A cysteine sits on a helix of this target, in a patch of leucine and alanine flanked by aspartates, with an isoleucine on a loop nearby. The target is a pentatricopeptide repeat-containing protein from Frankliniella fusca, possibly just one domain of it, and the binder is a helical minibinder of 83 residues.

Target sequence: MNLGRVSRTVLPNEKRITAPANMPELPLGTKSALKEYESFLAKSDLNLAAVCDYMSSYVRTSVADPERKSANKIPSQLLRNSLAQEMNLEGGNGKIAFRSLKLYKVFQGTLQAAFPDSDLEVADDALRRWLKDAK

Starting binder: ERERERERKREFRKAFRKQMRALADKNSTKEELKESFRRLEDILSDYLDRYEVEQVIRIIRLLIRFGANEEDFEELLEIILSR

The predicted pose of the binder on its target:
Amino acid sequence: MNLGRVSRTVLPNEKRITAPANMPELPLGTKSALKEYESFLAKSDLNLAAVCDYMSSYVRTSVADPERKSANKIPSQLLRNSLAQEMNLEGGNGKIAFRSLKLYKVFQGTLQAAFPDSDLEVADDALRRWLKDAK
Amino acid sequence: ERERERERKREFRKAFRKQMRALADKNSTKEELKESFRRLEDILSDYLDRYEVEQVIRIIRLLIRFGANEEDFEELLEIILSR
């Protein structure tokens, strides 16, 4: 008998004790959907934490360079390319600053939980490039 | 039976809130935080299986990191007890 010790990367969408009511769908494809999701995340830090825990299923821990590989996966679960093209990390050139969003706290919170001793510089570099390369 | 269960819930709420106050205390040392999480695991085990305890602990760590208020912790507490 396995004692039920399974990493959270094995069973995406396994039942979650914290399932917030009225959670909007991911990934986000429009600015309107983004505003709605940001409002959901701003309602409570429990909403924010619940989404971080949901995203933990996309963290890759048993691979080389796990922080970077996880940081490349999570944005694709948050954003469709059509919306990502309207963003960069810092907000230059009239684009949406991803760093100013609650979604950035989801990205950081998810990765900080998985890599608690990291300053997440590798993750931020990967996110910057992912947004830059969105088509 | 029912009276005993009400008393268990009252004691659980009291113990949970005590640990939340300890975790919210900005003067807590790393060792004090570790002890509070250990006590939370014990308390949660009365209502949740091991997998669920790990999930709740992850949520609590995130709430602390986000500077969550008491209302967020109370909402979590009620979710746990409604199972």

Every structure and outcome here is computed, and none has been tested in the lab. Each variant carries mutations in the binder and is compared with the parent, the best design up to that point.

## Variant 1: along helix 3

Q: What do R50K, R58E and L63I do? R50 has no steady target contact. R58 forms a salt bridge with target D53, close to target R16, and L63 rests on target D45, L46 and A49.

A: They are strongly disfavored by the calculation, which finds no reliable pose. A glutamate at 58 could repel target D53, and isoleucine's early branch may fit poorly at 63, but these effects cannot be separated.

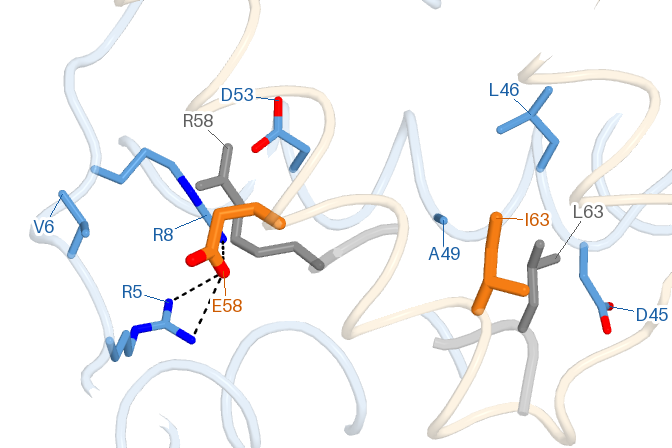
R58E and L63I near target D45, L46, A49 and D53, with old side chains in gray, new ones in orange and target residues in blue. In every panel, a dashed line is a polar contact in that particular model; the text goes by what most predictions agree on, which may be fewer bonds.

## Variant 2: glutamate at 66

Q: How does R50Q fare with F66E? R50 lacks a lasting contact, while F66 covers target D45, L48, A49 and C52.

A: The pair is predicted to be highly deleterious, and the binder's placement becomes uncertain. The likely cause is a negative charge on a mostly nonpolar patch, beside target D45.

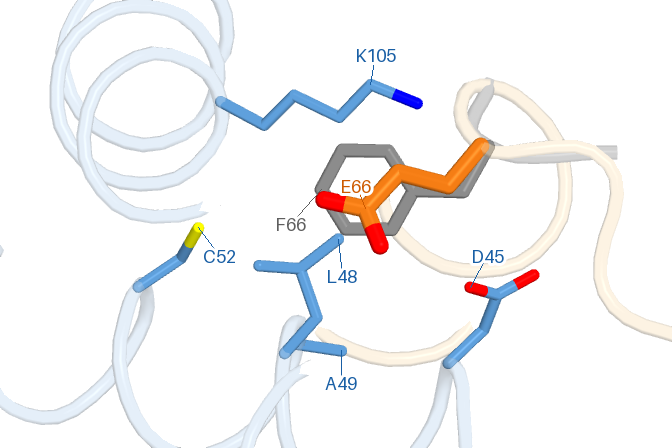
F66E laid onto the parent's pose, with target D45, L48, A49 and C52.

## Variant 3: two tyrosines and a serine

Q: What about L48Y, L63Y and E75S? The binder's L48, in a loop, touches target I17. L63 lies on target D45, L46 and A49, and E75, in helix 4, meets target L46.

A: This variant is predicted to weaken binding greatly, and no dependable complex emerges. Tyrosine may be too bulky for either leucine's place.

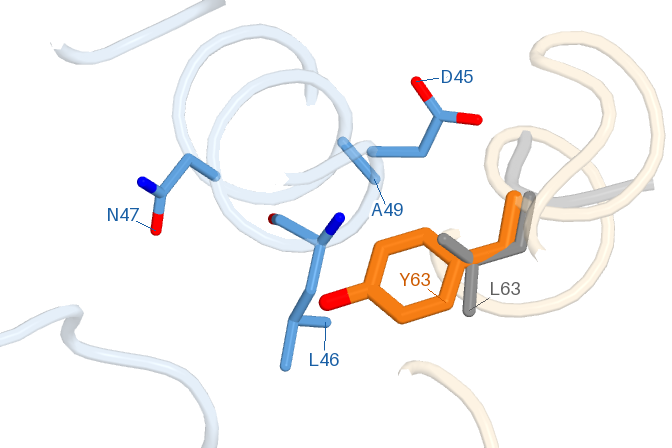
L63Y laid onto the parent's pose, with target D45, L46 and A49.

## Variant 4: around the start of helix 3

Q: What follows from L48F and Y51L? The binder's L48 leans on target I17, and Y51 has no regular partner on the target.

A: The calculation disfavors them. F48 still touches target I17, L51 reaches target T9 and L11, and the binder's Q55 gains packing on target R16 and I17 and a hydrogen bond to target T18. These added contacts do not explain the decline.

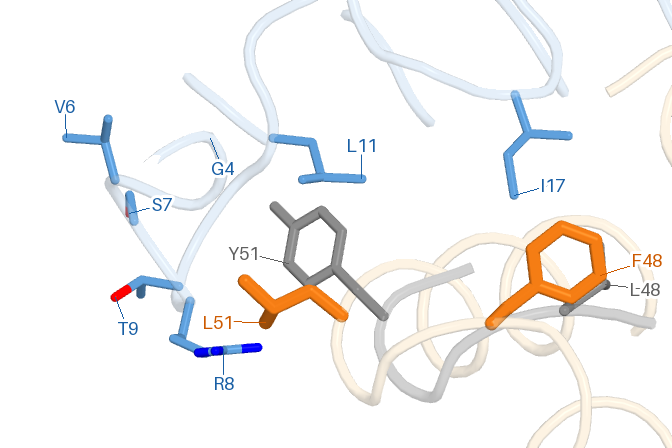
Y51L and L48F with target T9, L11 and I17.

## Variant 5: two lysines

Q: What is the effect of F66K and R83K? F66 sits on target D45, L48, A49 and C52. The C-terminal R83 touches target I17, near the like-charged target K15.

A: The change is predicted to be very harmful, leaving no trustworthy pose. R83K keeps its charge, so suspicion falls on position 66, where the nonpolar patch may reject a charge of either sign.

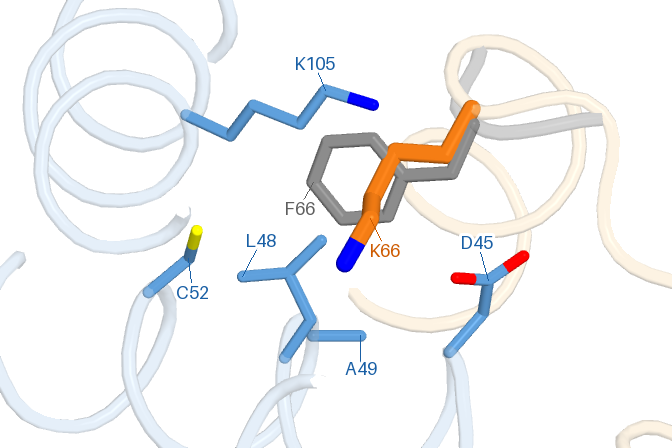
F66K laid onto the parent's pose, with target D45, L48, A49 and C52.

## Variant 6: positions 51, 62 and 66

Q: How do Y51L, L62Y and F66E combine? Y51 makes no steady contact. L62 and F66 share target A49 and C52, and F66 also reaches target D45 and L48.

A: They are heavily disfavored by the calculation, with no convincing pose. F66E could account for this, so little can be learned about tyrosine at 62.

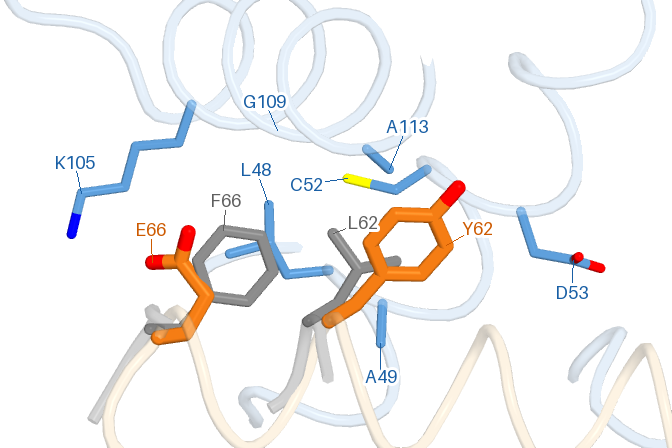
L62Y and F66E with target L48, A49, C52 and D53.

## Variant 7: a longer acid

Q: What happens with R50M and D72E? R50 has no settled contact, and D72, in helix 4, lies against target D45 despite their matching charges.

A: The pair is predicted to be neutral, and the parent stays. E72 adds a hydrogen bond to the backbone of target D45, and the binder's E75 gains one to target S44. The acids remain close, however, and the new bonds bring no clear benefit.

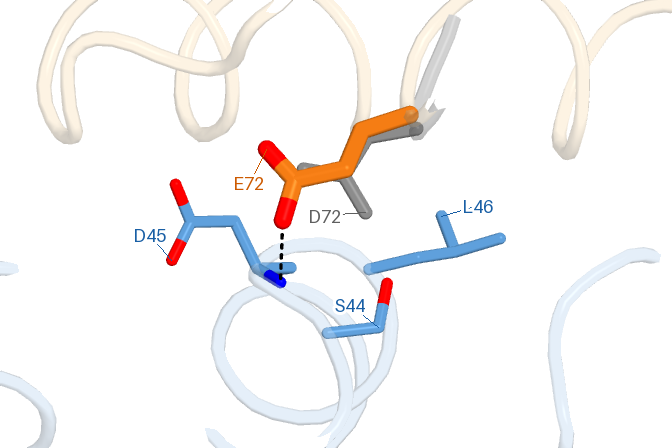
D72E with target S44, D45 and L46.

## Variant 8: positions 58, 66 and 83

Q: What do R58A, F66L and R83Y bring? R58 pairs with target D53, F66 covers target D45, L48, A49 and C52, and R83 touches target I17.

A: Together they are predicted to weaken binding sharply, and the pose is unresolved. Alanine cannot make the salt bridge, which is a plausible cause, though none of the mutations is tested alone.

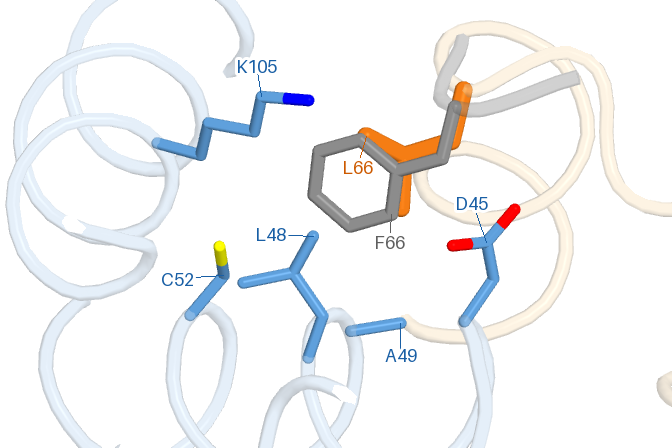
F66L with target D45, L48, A49 and C52.

## Variant 9: three tyrosines

Q: How does the interface respond to L63Y, R65Y and D72Y? L63 contacts target D45, L46 and A49, R65 lies along target Q112, and D72 meets target D45.

A: The set is predicted to be severely deleterious, with no reliable placement. Rings at both 63 and 72 may crowd the surface around target D45.

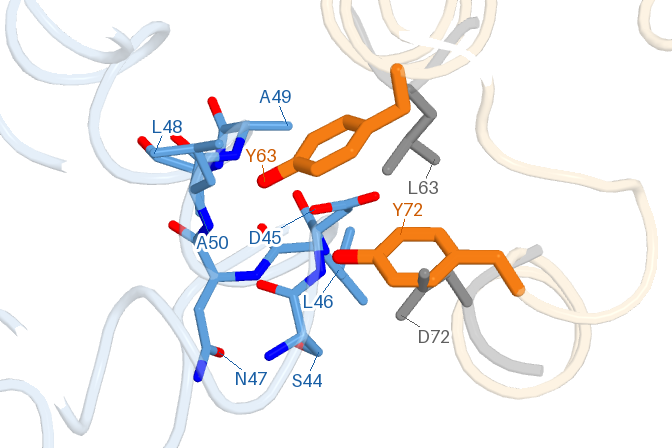
L63Y and D72Y laid onto the parent's pose, with target S44, D45, L46 and A49.

## Variant 10: positions 54, 58 and 66

Q: What comes of E54N, R58L and F66Y? E54 has no steady contact, R58 bridges to target D53, and F66 rests on the patch around target L48 and C52.

A: The calculation strongly disfavors them and settles on no clear pose. Leucine cannot pair with target D53, and tyrosine may push a hydroxyl into nonpolar surroundings. Either could be responsible.

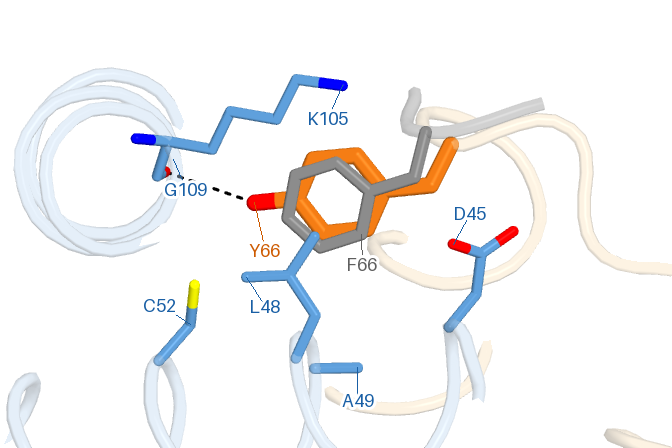
F66Y with target D45, L48, A49 and C52.

## Variant 11: alanine, proline and glutamine

Q: What about R10A in helix 1, with Y51P and E52Q early in helix 3? None of the old residues touches the target consistently.

A: This variant is predicted to be beneficial and becomes the parent. Q52 now packs against target I17, while A10 and P51 make no steady contact. The binder's Q55 gains a contact with target R16 and a hydrogen bond to target T18, and its L76 meets target L46.

Proline is often comfortable in a helix's first turn, and a neutral glutamine may lie against isoleucine more easily than glutamate does. The credit belongs to the set.

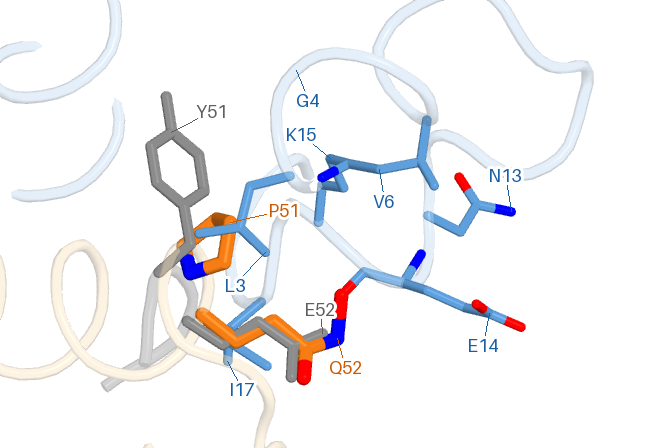
E52Q and Y51P with target E14, K15 and I17.

## Variant 12: the termini and helix 4

Q: How does the new parent take R2S, E75A and R83Q? R2 has no lasting contact, E75 lies on target L46, and R83 touches target I17.

A: The mutations are predicted to be helpful, and all are carried forward. Q83 keeps the contact with target I17, A75 only grazes target L46, and S2 has no steady partner. The binder's Q55 loses its hydrogen bond to target T18, and its I59 loses touch with target A49 and D53.

The contacts do not explain the gain. Removing a positive charge near the loop bearing target K15 and R16 might contribute.

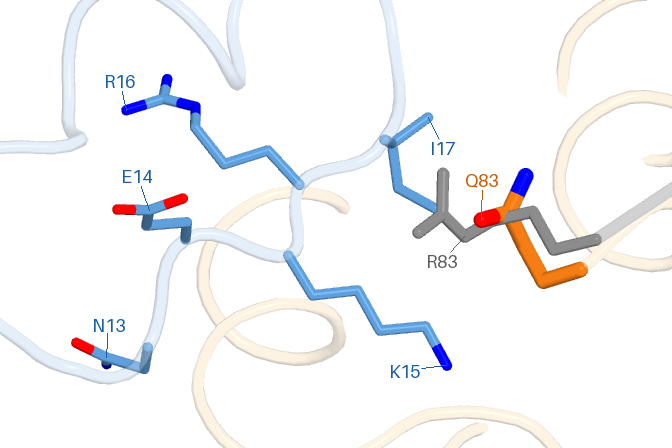
R83Q with target K15, R16 and I17.

## Variant 13: serine and tryptophan

Q: What do Q52S and L63W do? In this parent, Q52 touches target K15, and L63 still sits on target D45, L46 and A49.

A: They are predicted to be very harmful, and no credible pose remains. Tryptophan is probably too large for the leucine's place, and serine may be too short to reach the target's loop.

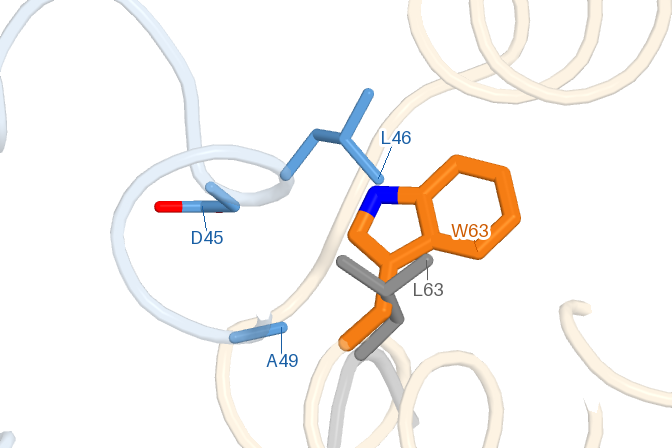
L63W with target D45, L46 and A49.

## Variant 14: positions 52, 63 and 65

Q: What is the result of Q52L, L63H and R65K? Q52 meets target K15, L63 contacts target D45, L46 and A49, and R65 touches target Q112.

A: The variant is strongly disfavored by the calculation, with its placement in doubt. Isoleucine, tyrosine, tryptophan and histidine at 63 have all accompanied large losses. That suggests leucine's shape matters, although other mutations were always present.

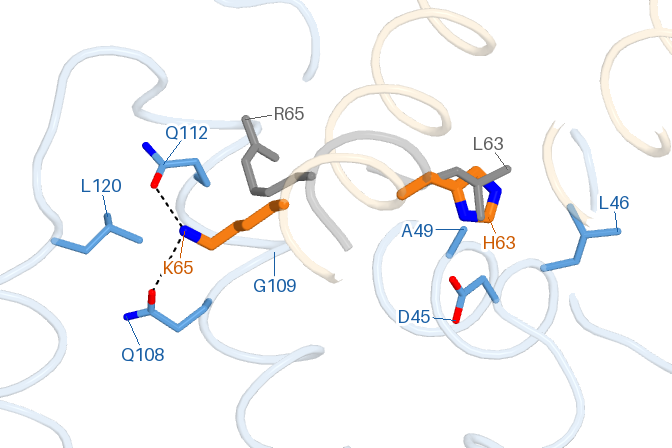
R65K and L63H with target D45, L46, A49 and Q112.

## Variant 15: glutamine and leucine

Q: How do D46Q and F66L fare? The binder's D46, in helix 2, has no steady contact, and F66 covers target D45, L48, A49 and C52.

A: The pair is predicted to strengthen binding and becomes the parent. L66 keeps target D45, L48 and A49 but gives up C52. The binder's I59 regains target D53, while Q46 makes no steady contact.

A smaller nonpolar side chain may let helix 3 settle more closely, though D46Q could also contribute. F66L was part of variant 8 too, so that loss probably came from R58A, R83Y or the earlier background.

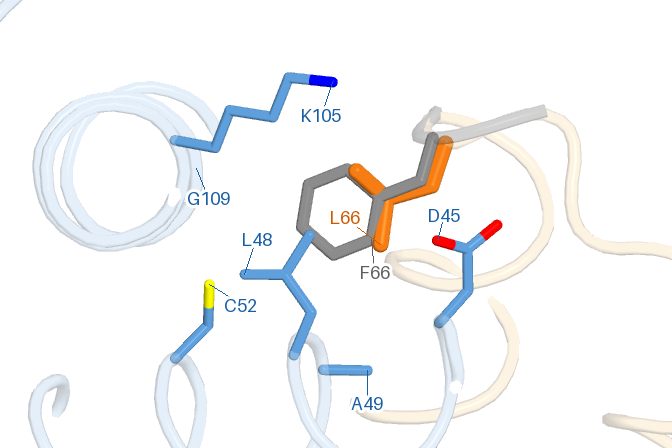
F66L with target D45, L48, A49 and C52.

## Variant 16: charges on three helices

Q: What about R8S, E41R and E70R, in binder helices 1, 2 and 4? None of these positions has a regular target contact.

A: They are predicted to be harmless, with no clear gain, so the parent stays. The new residues also make no steady contact, which probably explains the tolerance. The binder's R58 is no longer close to target R16.

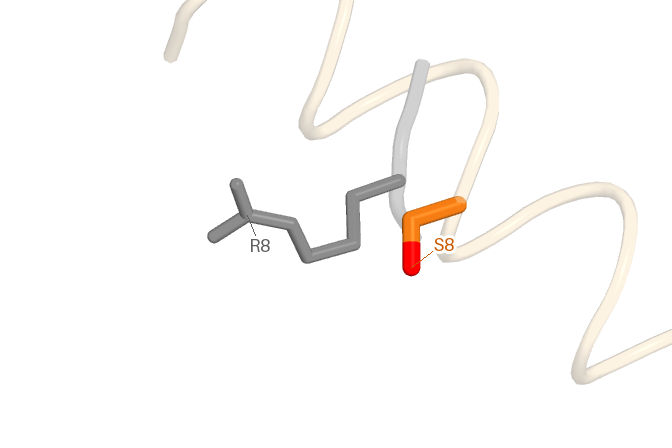
R8S, with no target residue near enough to be drawn.

## Variant 17: two glycines and a glutamine

Q: What follows from L48G, R65Q and I79G? The binder's L48 touches target I17, R65 lies on target Q112, and I79 just brushes target I17 and L46.

A: The outcome is predicted to be neutral, and the parent is kept. The pose shifts, and neither glycine holds a contact. Q65 stays on target Q112 and adds a hydrogen bond to the backbone of target G109.

The binder's Q55 loses its hydrogen bond to the backbone of target I17, Q83 leaves that residue, and R58 moves away from target R16. Gains and losses may roughly cancel.

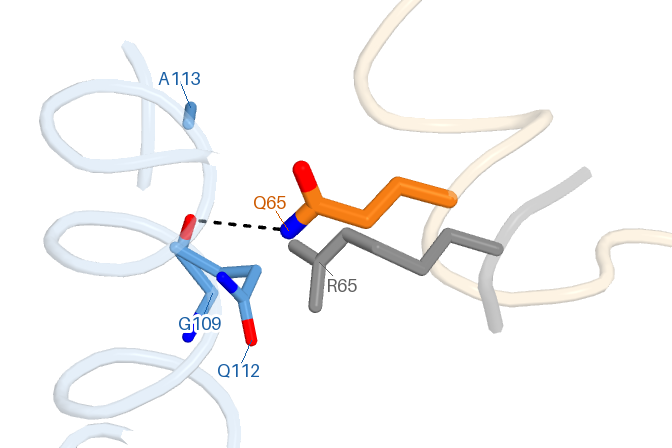
R65Q with target G109, Q112 and A113.

## What the target wants

The best design is variant 15, which carries R2S, R10A, D46Q, Y51P, E52Q, F66L, E75A and R83Q. The calculation favors it by a wide margin over the start and models its interface with confidence.

Final binder: ESERERERKAEFRKAFRKQMRALADKNSTKEELKESFRRLEDILSQYLDRPQVEQVIRIIRLLIRLGANEEDFEALLEIILSQ

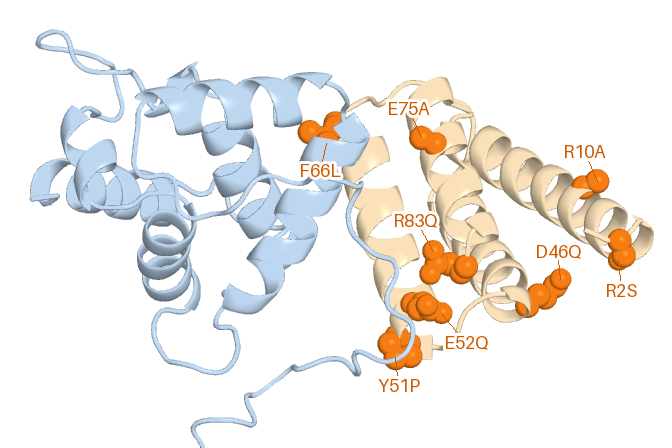
The final complex, with the target in pale blue, the binder in pale orange and side chains that differ from the start as orange spheres.

The predictions favor a nonpolar face on binder helix 3, with leucines at 62, 63 and 66 covering the target's patch of L46, L48, A49 and C52. Position 63 appears to need leucine. Position 66 accepts phenylalanine or leucine, whereas every variant with a charge or tyrosine there is strongly disfavored. Beside this patch, the predictions favor keeping binder R58 paired with target D53, though no variant changes it alone.

At the target's loop, the favored design uses neutral side chains. Binder L48, V56 and the glutamines at 52, 55 and 83 gather around target I17, with Q52 and Q55 hydrogen-bonding to the loop's backbone. At the other end of the site, binder D72 bonds to the backbone of target D45 and L46, and binder L76 rests on target L46.

There is some latitude for glutamate at binder position 72, glutamine at 65 and changes of charge away from the interface. The predictions argue against crowding the leucine positions with rings, putting charge on the nonpolar patch or giving up the salt bridge to target D53.